# Fitting a nanobody to 6-carboxy-5,6,7,8-tetrahydropterin synthase

The surface our binder covers is a patch of helix, strand and loop on bacterial 6-carboxy-5,6,7,8-tetrahydropterin synthase. It mixes charged, polar and hydrophobic side chains with exposed backbone.

Target sequence: MLLVSKEFTFDAAHNLVKYHGKCEKLHGHTYKLVVTVAGEKDEEGMVIDFLELKRIVQEKVLNRLDHSYINEIIPQPSAENIAEWIWKQLETELHSERYFLYEIKVYETPTSYVTLKKNM

Starting binder, a 120-residue nanobody: EVQLVESGGGVVQPGGSLRLSCAASGFTFSTHRMYWYRQAAGIERELIASISSGGYPYYVDSVKGRFTISRDNSENTMYLQMNSLRAEDTGLYYCAALEFLYGGEAILYWGQGTLVTVSS

Folding the sequences together gives this model.
């Protein structure tokens, strides 16, 4: 079984306390997302085309999360809850007779991350 | 200076339609996620729709299928087409923009709002 991974980044902002006024200051992060698909090669020697993996993650995750006020999507936006939300968006899209979504990693900082894996 | 100016509010009967506009200035509109919020009397502002810089929309369940968010990056304007209006849609409608800054800060800017009244 081969593991195929692709890395993505997105910016999102959150707060724990609302501020009233003409503007609100938020705490912003640049997140790294690593998406890993497990499976068998097709006739072209690929588990999944990296362009197809990119398209799916862009459409199902990044179009919603990137440059977002993430509390409006995930009310308690811990890295754990963000990982669970992302998994739900990708699980059925990254599944076929040959491959499945194996793992995601969500980095809140360069050194701090959450891993969510398929139970097997 | 970031400015967001809403327009298009008014009085309408249940089942009617309105189109809101948000004219934006003071930032690069084409690269920012934009939001519509509403505030009914005695209630905190609530998100109703957002649109990514690339034009990908999101709606809360209560407006999905009735409201359409759109943007025209050449005119620095966001729109909200509201159809099948209901009494519970009555409120002050706010445009908002999220800007990311260096150093891990972000700012959510607000307009002054435009009033929508759905009276039976």
């Amino acid at each position: 079984m081969l593991l195929v991974s692709k890395e993505f980044t997105f910016d999102a902002a959150h707060n724990l306390v609302k501020y009233h006024g003409k503007c609100e200051k938020l705490h912003g992060h640049t997140y790294k997302l690593v998406v890993t698909v497990a499976g068998e090669k097709d006739e072209e020697g690929m588990v999944i085309d990296f362009l197809e993996l990119k398209r799916i993650v862009q459409e199902k995750v990044l179009n919603r999360l990137d440059h977002s006020y993430i509390n409006e999507i995930i009310p308690q936006p811990s890295a754990e809850n963000i990982a669970e939300w992302i998994w739900k968006q990708l699980e059925t899209e990254l599944h076929s007779e040959r491959y499945f979504l194996y793992e995601i990693k969500v980095y809140e900082t360069p050194t701090s991350y959450v891993t969510l894996k398929k139970n097997m | 200076e970031v400015q967001l100016v809403e327009s298009g509010g008014g009085v309408v009967q249940p089942g009617g339609s309105l189109r809101l506009s948000c004219a934006a200035s003071g930032f690069t509109f084409s690269t920012h996620r934009m939001y519509w919020y509403r505030q009914a009397a005695g209630i905190e502002r609530e998100l109703i729709a957002s649109i990514s810089s690339g034009g990908y929309p999101y709606y809360v369940d209560s407006v999905k299928g009735r409201f359409t968010i759109s943007r025209d990056n050449s005119e620095n304007t966001m729109y909200l087409q509201m159809n099948s209006l209901r009494a519970e849609d009555t409120g002050l409608y706010y445009c908002a923009a999220l800007e990311f800054l260096y150093g891990g800060e972000a700012i959510l800017y607000w307009g002054q709002g435009t009033l929508v009244t759905v009276s039976s």

Numbering runs sequentially along each chain, without an antibody scheme. On the target, helices contribute L62 to L65 and E72, strands contribute D11 to A13, H27 and G28, and loops contribute K25, L26 and D66 to Y69.

Every structure and every change in binding here is computed, not measured. We compare each mutant with the reference, the best design so far, beginning with the starting binder. Substitutions are always in the binder.

## 1. G104T

Problem: Binder G104, in CDR3, forms a backbone-to-backbone hydrogen bond with target G28. Is the G104T mutant predicted to bind more tightly than the reference does?

Solution: No, about as tightly, so the reference stays. Threonine keeps the bond, presumably because it needs only main-chain atoms. Elsewhere, binder R33 loses a hydrogen bond to target R64 but also escapes its like charge.

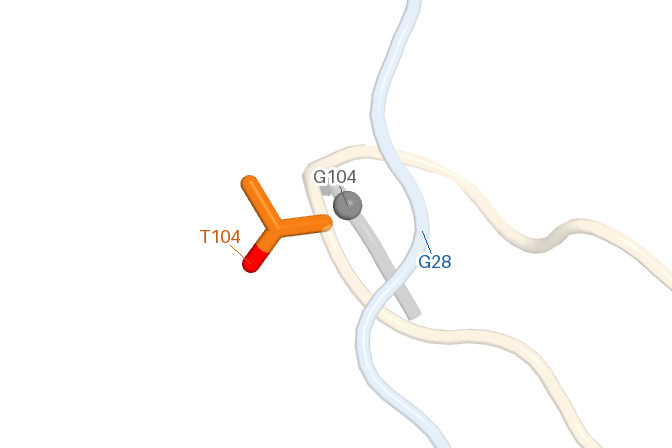
G104T beside target G28, with the old residue in gray, the new side chain in orange and the target in blue. The close-ups each come from a single predicted structure, whose polar contacts are dashed; a bond that most other predictions lack is treated as absent in the text.

## 2. Y35F/I107K

Problem: Binder Y35, in CDR1, rests against target Y69 and hydrogen-bonds to its backbone, while I107, in CDR3, contacts target C23. Is Y35F/I107K positive, negative or null for predicted affinity?

Solution: Positive, most likely, and this becomes the reference. F35 only grazes target H67 and Y69, and K107 only brushes target L26. Binder R33, F100 and A106 gain packing on target H67, G28 and L26 respectively, while backbone bonds to target E24 and K22 disappear. The loops may settle more snugly, but we cannot credit either substitution alone.

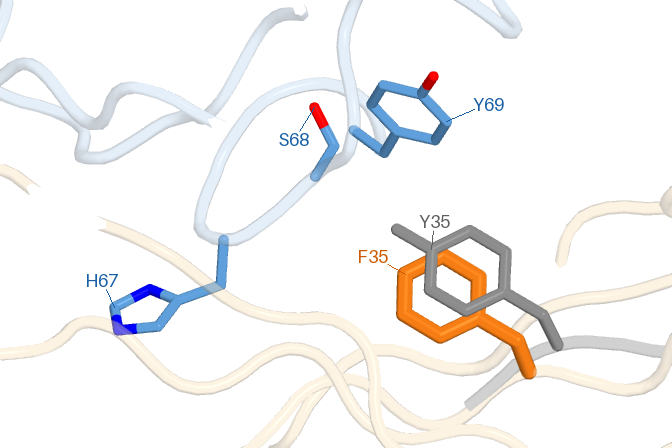
Y35F with target H67, S68 and Y69.

## 3. R33W/A106H

Problem: Binder R33, in CDR1, hydrogen-bonds to the backbone of target N63, R64 and D66 and lies against H67 and S68. Binder A106, in CDR3, touches target L26 and pairs with its backbone. Should we expect R33W/A106H to be a downgrade?

Solution: Yes, a large predicted downgrade. No reliable binding arrangement emerges, so there are no new contacts to read. Tryptophan probably cannot replace arginine's fan of hydrogen bonds, though histidine might also crowd L26.

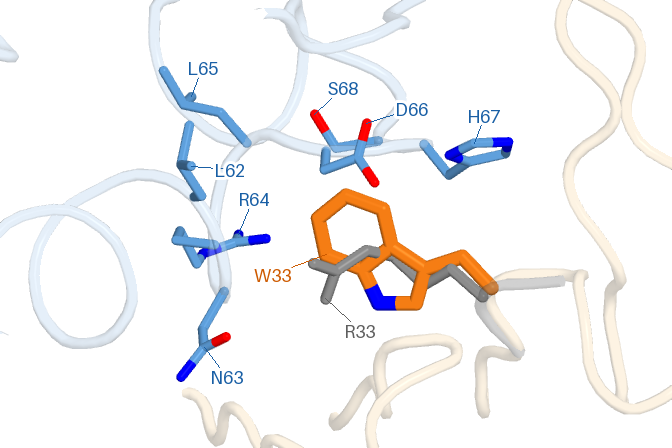
R33W, laid onto the earlier design's pose, with target L62 through S68.

## 4. R33F/Y56N

Problem: Binder R33 holds the target backbone around N63, and Y56, in CDR2, leans on that same residue. Is R33F/Y56N bad news for predicted binding?

Solution: Yes, very bad news. The binder cannot be placed with confidence. Phenylalanine's ring donates no hydrogen bonds and asparagine offers less surface than tyrosine, so either could contribute.

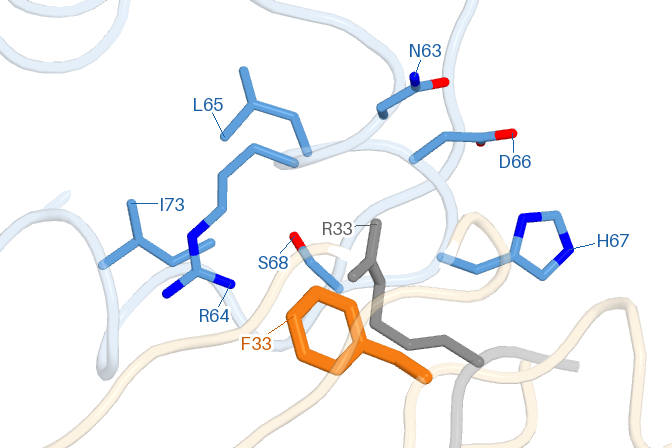
R33F with target N63 through S68 and I73.

## 5. Y56E

Problem: Binder Y56 sets its ring against target N63. Does the Y56E mutant hold on more tightly in the model?

Solution: Seemingly not; its predicted grip loosens. Glutamate still touches N63, so the contacts do not explain the loss. Perhaps a charge is costlier than a ring to shield from water here.

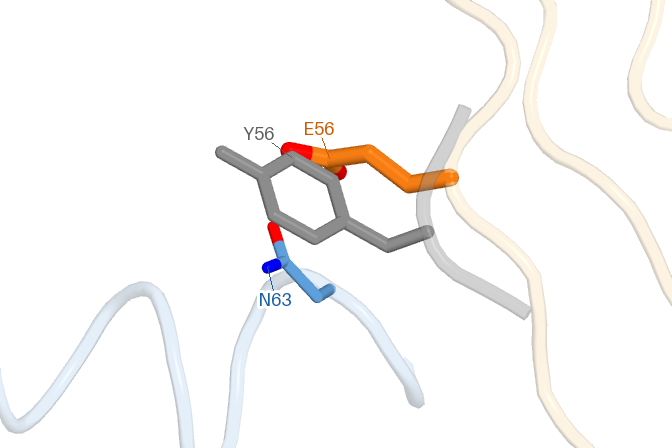
Y56E beside target N63.

## 6. R33L

Problem: Binder R33 bonds to the backbone of target N63, R64 and D66, despite R64's nearby positive charge. True or false: R33L is predicted to outperform the reference.

Solution: False, it is expected to underperform. Leucine lies against target H67, S68 and Y69 without those bonds. The binder shifts, gaining contact with target L26 and Y69 but letting go of E72 and N63. This single substitution suggests that arginine's hydrogen bonds help position the whole binder.

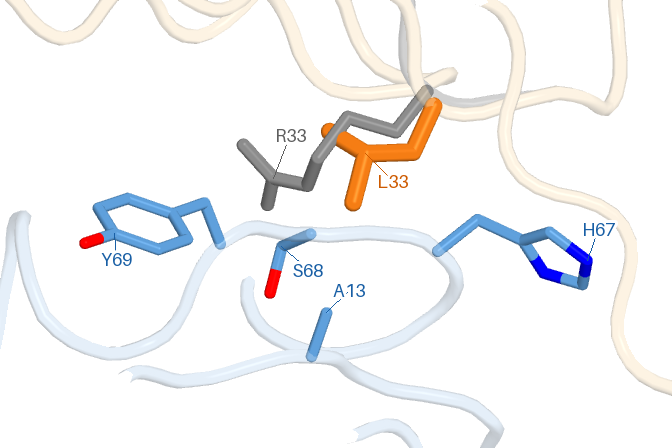
R33L with target A13, H67, S68 and Y69, the old binder laid onto the new pose.

## 7. R33Y/S52Y

Problem: Binder R33 bonds to the target backbone, while S52, in CDR2, just reaches target N63. Is R33Y/S52Y predicted to bind more tightly than the reference?

Solution: No, far less tightly, and the model finds no convincing placement. Tyrosine's hydroxyl is probably a poor stand-in for arginine's guanidinium group, and a ring at 52 may add crowding.

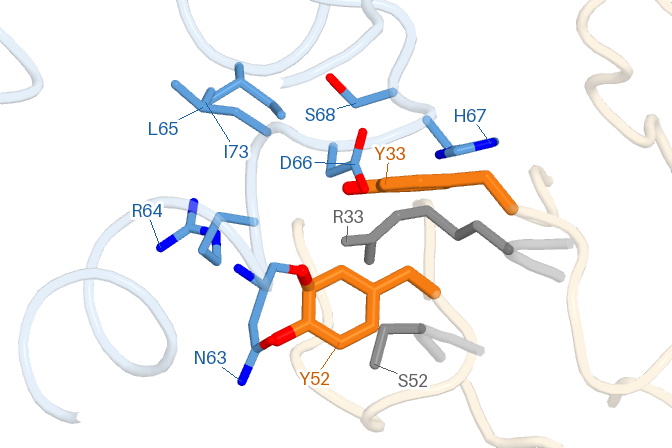
R33Y/S52Y with target N63 through S68 and I73.

## 8. F100Y/E105I

Problem: In CDR3, binder F100 nestles among target D11, A12, A13, G28 and H67, and E105 forms a salt bridge with target K25. How would you rate F100Y/E105I for predicted affinity: positive, negative or null?

Solution: Most likely negative, and strongly so. Y100 gains hydrogen bonds to the backbone of target D11, A12 and A13, while I105 loses the salt bridge and merely skims target L16, L26 and G28. Burying a hydroxyl may cost more than its bonds repay, or isoleucine may suit the loop poorly.

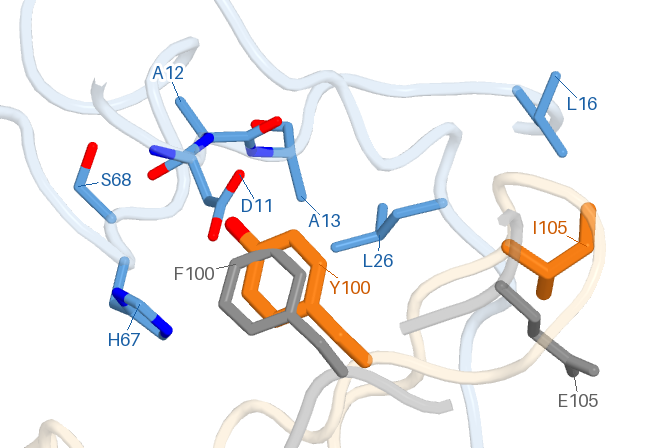
F100Y/E105I with target D11 to A13, L16, L26, H67 and S68.

## 9. L98Q

Problem: Binder L98, in CDR3, sits against target A13 and S68. Should we consider L98Q a downgrade in predicted binding?

Solution: Yes, a severe one, with no trustworthy model of the complex. Glutamine is close to leucine in size but polar, which suggests that this spot needs a hydrophobic side chain.

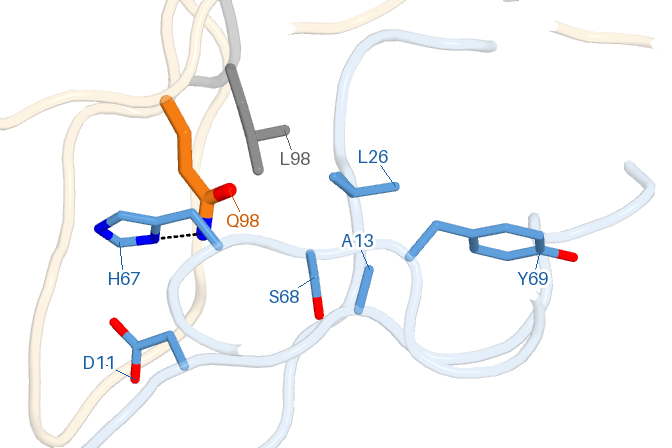
L98Q with target D11, A13, L26 and H67 to Y69.

## 10. E105G/L108Y

Problem: Binder E105 pairs with target K25, and L108, also in CDR3, contacts target L26 and Y69. Is E105G/L108Y bad news for modelled binding?

Solution: No, neither good nor bad, and the reference stays. Y108 keeps leucine's partners, G105 only grazes target L26 and G28, and binder G104 loses a backbone hydrogen bond to target H27. The K25 salt bridge looks dispensable, so its loss alone probably does not explain mutant 8.

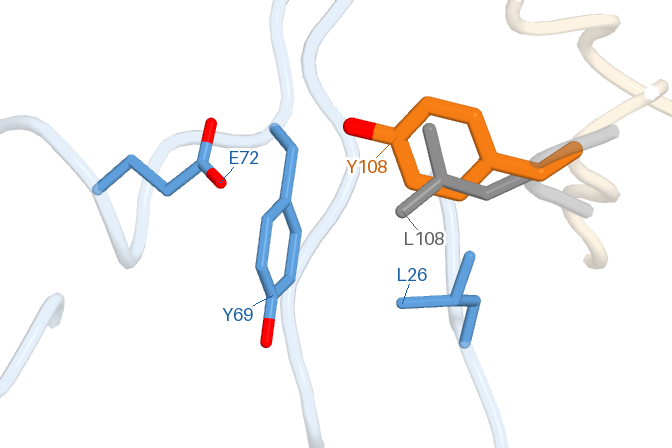
L108Y with target L26, Y69 and E72.

## 11. R33L/L98Y

Problem: Binder R33 bonds to the target backbone at N63, R64 and D66, and L98 touches target A13 and S68. Would you predict that R33L/L98Y holds on more tightly?

Solution: Seemingly not; its computed grip loosens greatly. L33 meets target S68 and Y69, while Y98 contacts target A13 and L26 and bonds to the G28 backbone. The binder again shifts off target E72 and N63. Since R33L alone costs less, the larger, more polar tyrosine probably adds harm.

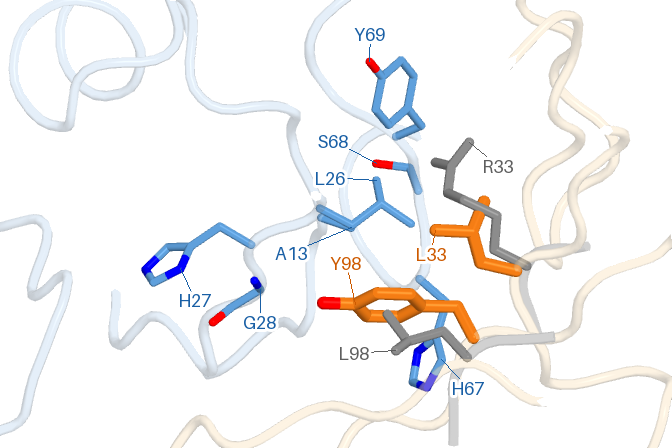
R33L/L98Y with target A13, L26 to G28 and H67 to Y69, the old binder laid onto the new pose.

## 12. L108Y

Problem: Binder L108 lies against target L26 and Y69. True or false: L108Y alone would outperform the reference in predicted binding.

Solution: False, the two are expected to tie. Tyrosine keeps both contacts, though binder L98 loses touch with target A13 and G104 loses its bond to target H27. There seems to be room for a ring here.

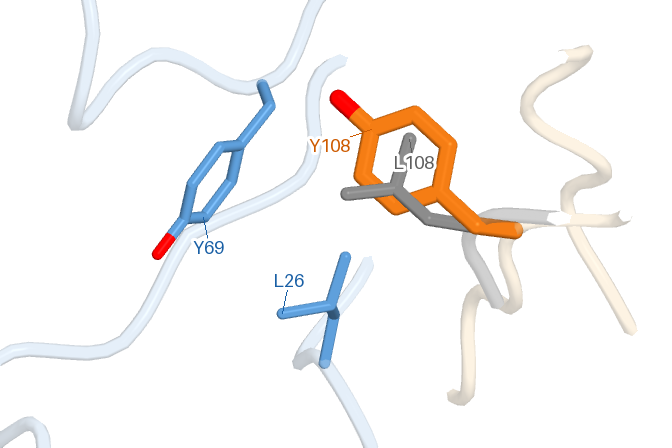
L108Y with target L26 and Y69.

## 13. F100M/L108F

Problem: Binder F100 touches target D11 to A13, G28 and H67, and L108 touches target L26 and Y69. Does F100M/L108F bind more tightly than the reference in the model?

Solution: No, about as tightly. F108 keeps both partners and M100 keeps all but G28, while binder G104's bond to target H27 lapses. Methionine, flexible and hydrophobic, appears to fill much the same space as phenylalanine.

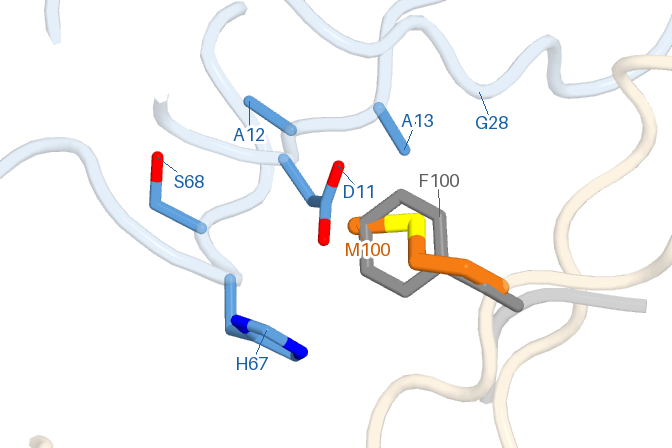
F100M with target D11 to A13, G28, H67 and S68.

## 14. G104N/L108Y

Problem: Binder G104 bonds through its backbone to target H27 and G28, and L108 rests on target L26 and Y69. Is G104N/L108Y positive, negative or null for predicted affinity?

Solution: Null, most likely. N104 keeps the G28 bond but not the H27 bond, and Y108 keeps its neighbours. As with threonine, a modest side chain at 104 apparently leaves the G28 pairing undisturbed.

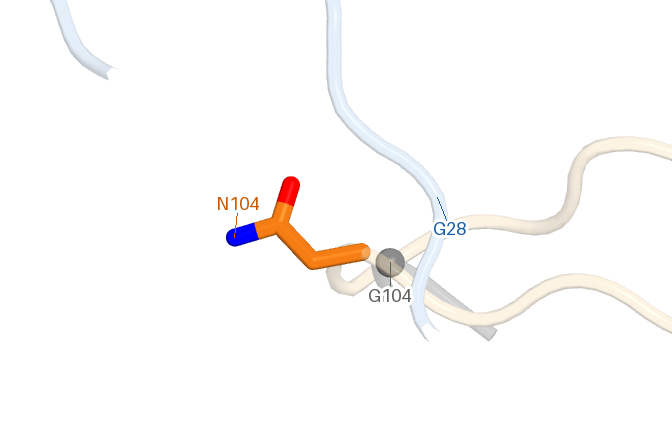
G104N beside target G28.

## 15. Y58D

Problem: Binder Y58, in CDR2, lies against target R64. Should we expect Y58D to be a downgrade from the reference?

Solution: No, a predicted upgrade, and it becomes the reference. Aspartate stays in contact with R64 and adds a salt bridge. Answering that positive charge with a negative one is the likely source of the gain.

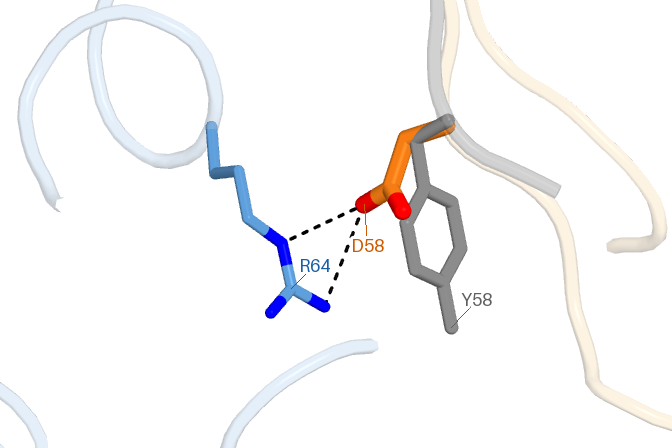
Y58D beside target R64.

## 16. G104R/K107Y

Problem: Binder G104 pairs with the backbone of target G28, and K107 makes slight contact with target L26. Is G104R/K107Y bad news for predicted binding?

Solution: Yes, it is bad news. R104 keeps the pairing and touches target H27, and Y107 meets target C23 and K25. Other gains include a salt bridge from binder E44 to target K18, although binder R33 loses contact with target H67. The contacts do not readily explain the decline, and neither substitution can be singled out.

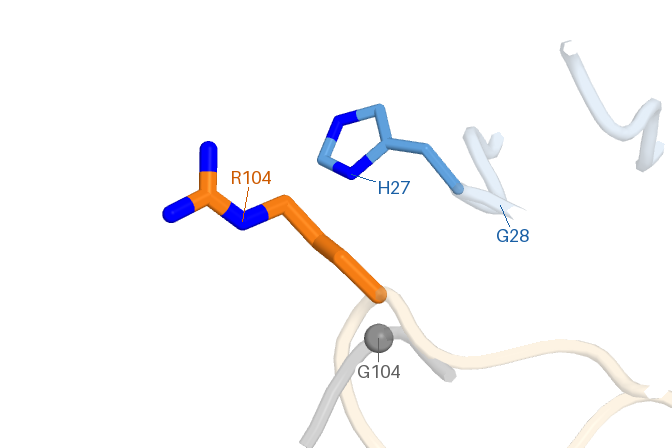
G104R with target H27 and G28.

## 17. D58Y/G104R

Problem: Binder D58 forms a salt bridge with target R64, and G104 bonds to target G28. Is D58Y/G104R expected to hold on more tightly?

Solution: Seemingly not; its modelled grip loosens. Y58 touches R64 without the salt bridge, R104 keeps the G28 bond, and binder L108 slips off target L26. Undoing Y58D could account for the loss, so arginine's share remains uncertain.

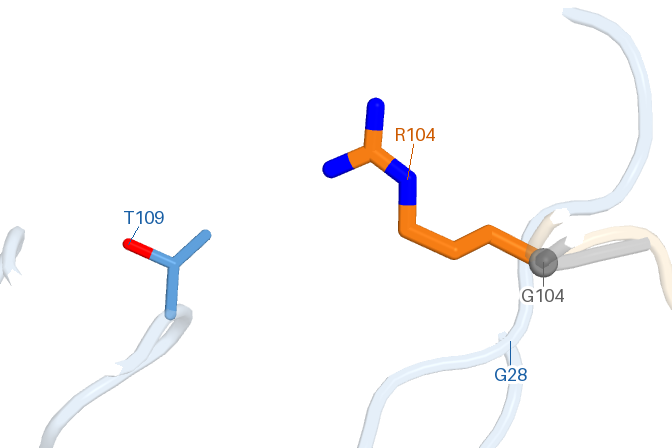
G104R with target G28 and T109.

## 18. H32F/L108W

Problem: Binder H32, in CDR1, has no lasting contact with the target, while L108 touches target L26 and Y69. True or false: H32F/L108W would outperform the reference in predicted binding.

Solution: True, it is expected to outperform it, and it becomes the reference. W108 lies against L26 and Y69, and F32 still has no steady partner. Binder Y37 and L98 lose packing on target E72 and S68 respectively. Tryptophan may cover the patch more fully, or phenylalanine may steady CDR1; this mutant cannot separate the two.

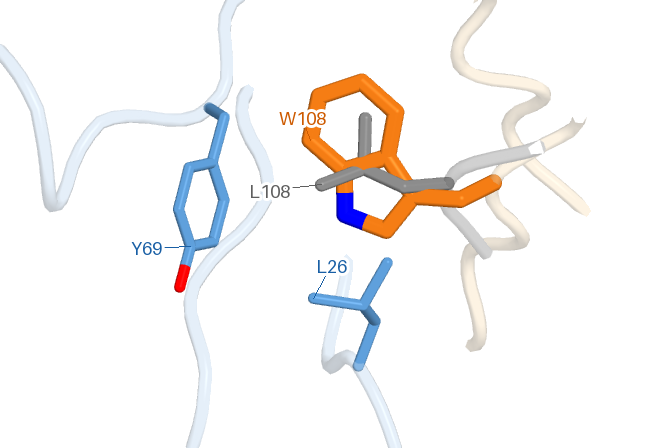
L108W with target L26 and Y69.

## What does this target want from a binder?

The best design overall carries H32F/Y35F/Y58D/I107K/L108W. It is predicted to bind far better than the starting nanobody, with a confidently modelled interface.

Final sequence: EVQLVESGGGVVQPGGSLRLSCAASGFTFSTFRMFWYRQAAGIERELIASISSGGYPDYVDSVKGRFTISRDNSENTMYLQMNSLRAEDTGLYYCAALEFLYGGEAKWYWGQGTLVTVSS

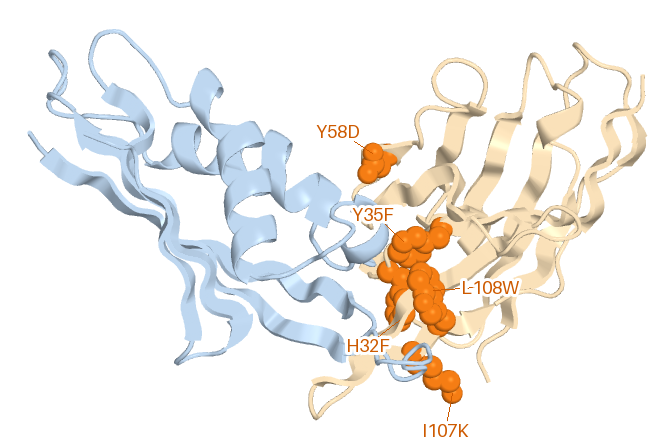
The whole final complex, with the target in pale blue, the binder in pale orange and the side chains that differ from the start as orange spheres.

Along target N63 to S68, the predictions favor a binder with arginine at 33 to bond to the backbone, tyrosine at 56 against N63, and aspartate at 58 to pair with R64. Binder framework residues Y37 and L47 hold target E72, though neither is varied here.

In CDR3, they favor leucine at 98 and a hydrophobic phenylalanine or methionine at 100, both against target A13. Binder positions 104 and 106 pair with the backbone of target G28 and L26, and glycine, threonine or asparagine serves at 104. Position 108 accepts leucine or an aromatic ring against target L26 and Y69. Tryptophan there is favored as a pair with H32F, just as Y35F is with I107K.

The predictions argue against replacing binder R33, putting glutamine or tyrosine at 98, or putting glutamate at 56. Tyrosine at 100 and arginine at 104 also deserve caution, although each appears only alongside another substitution.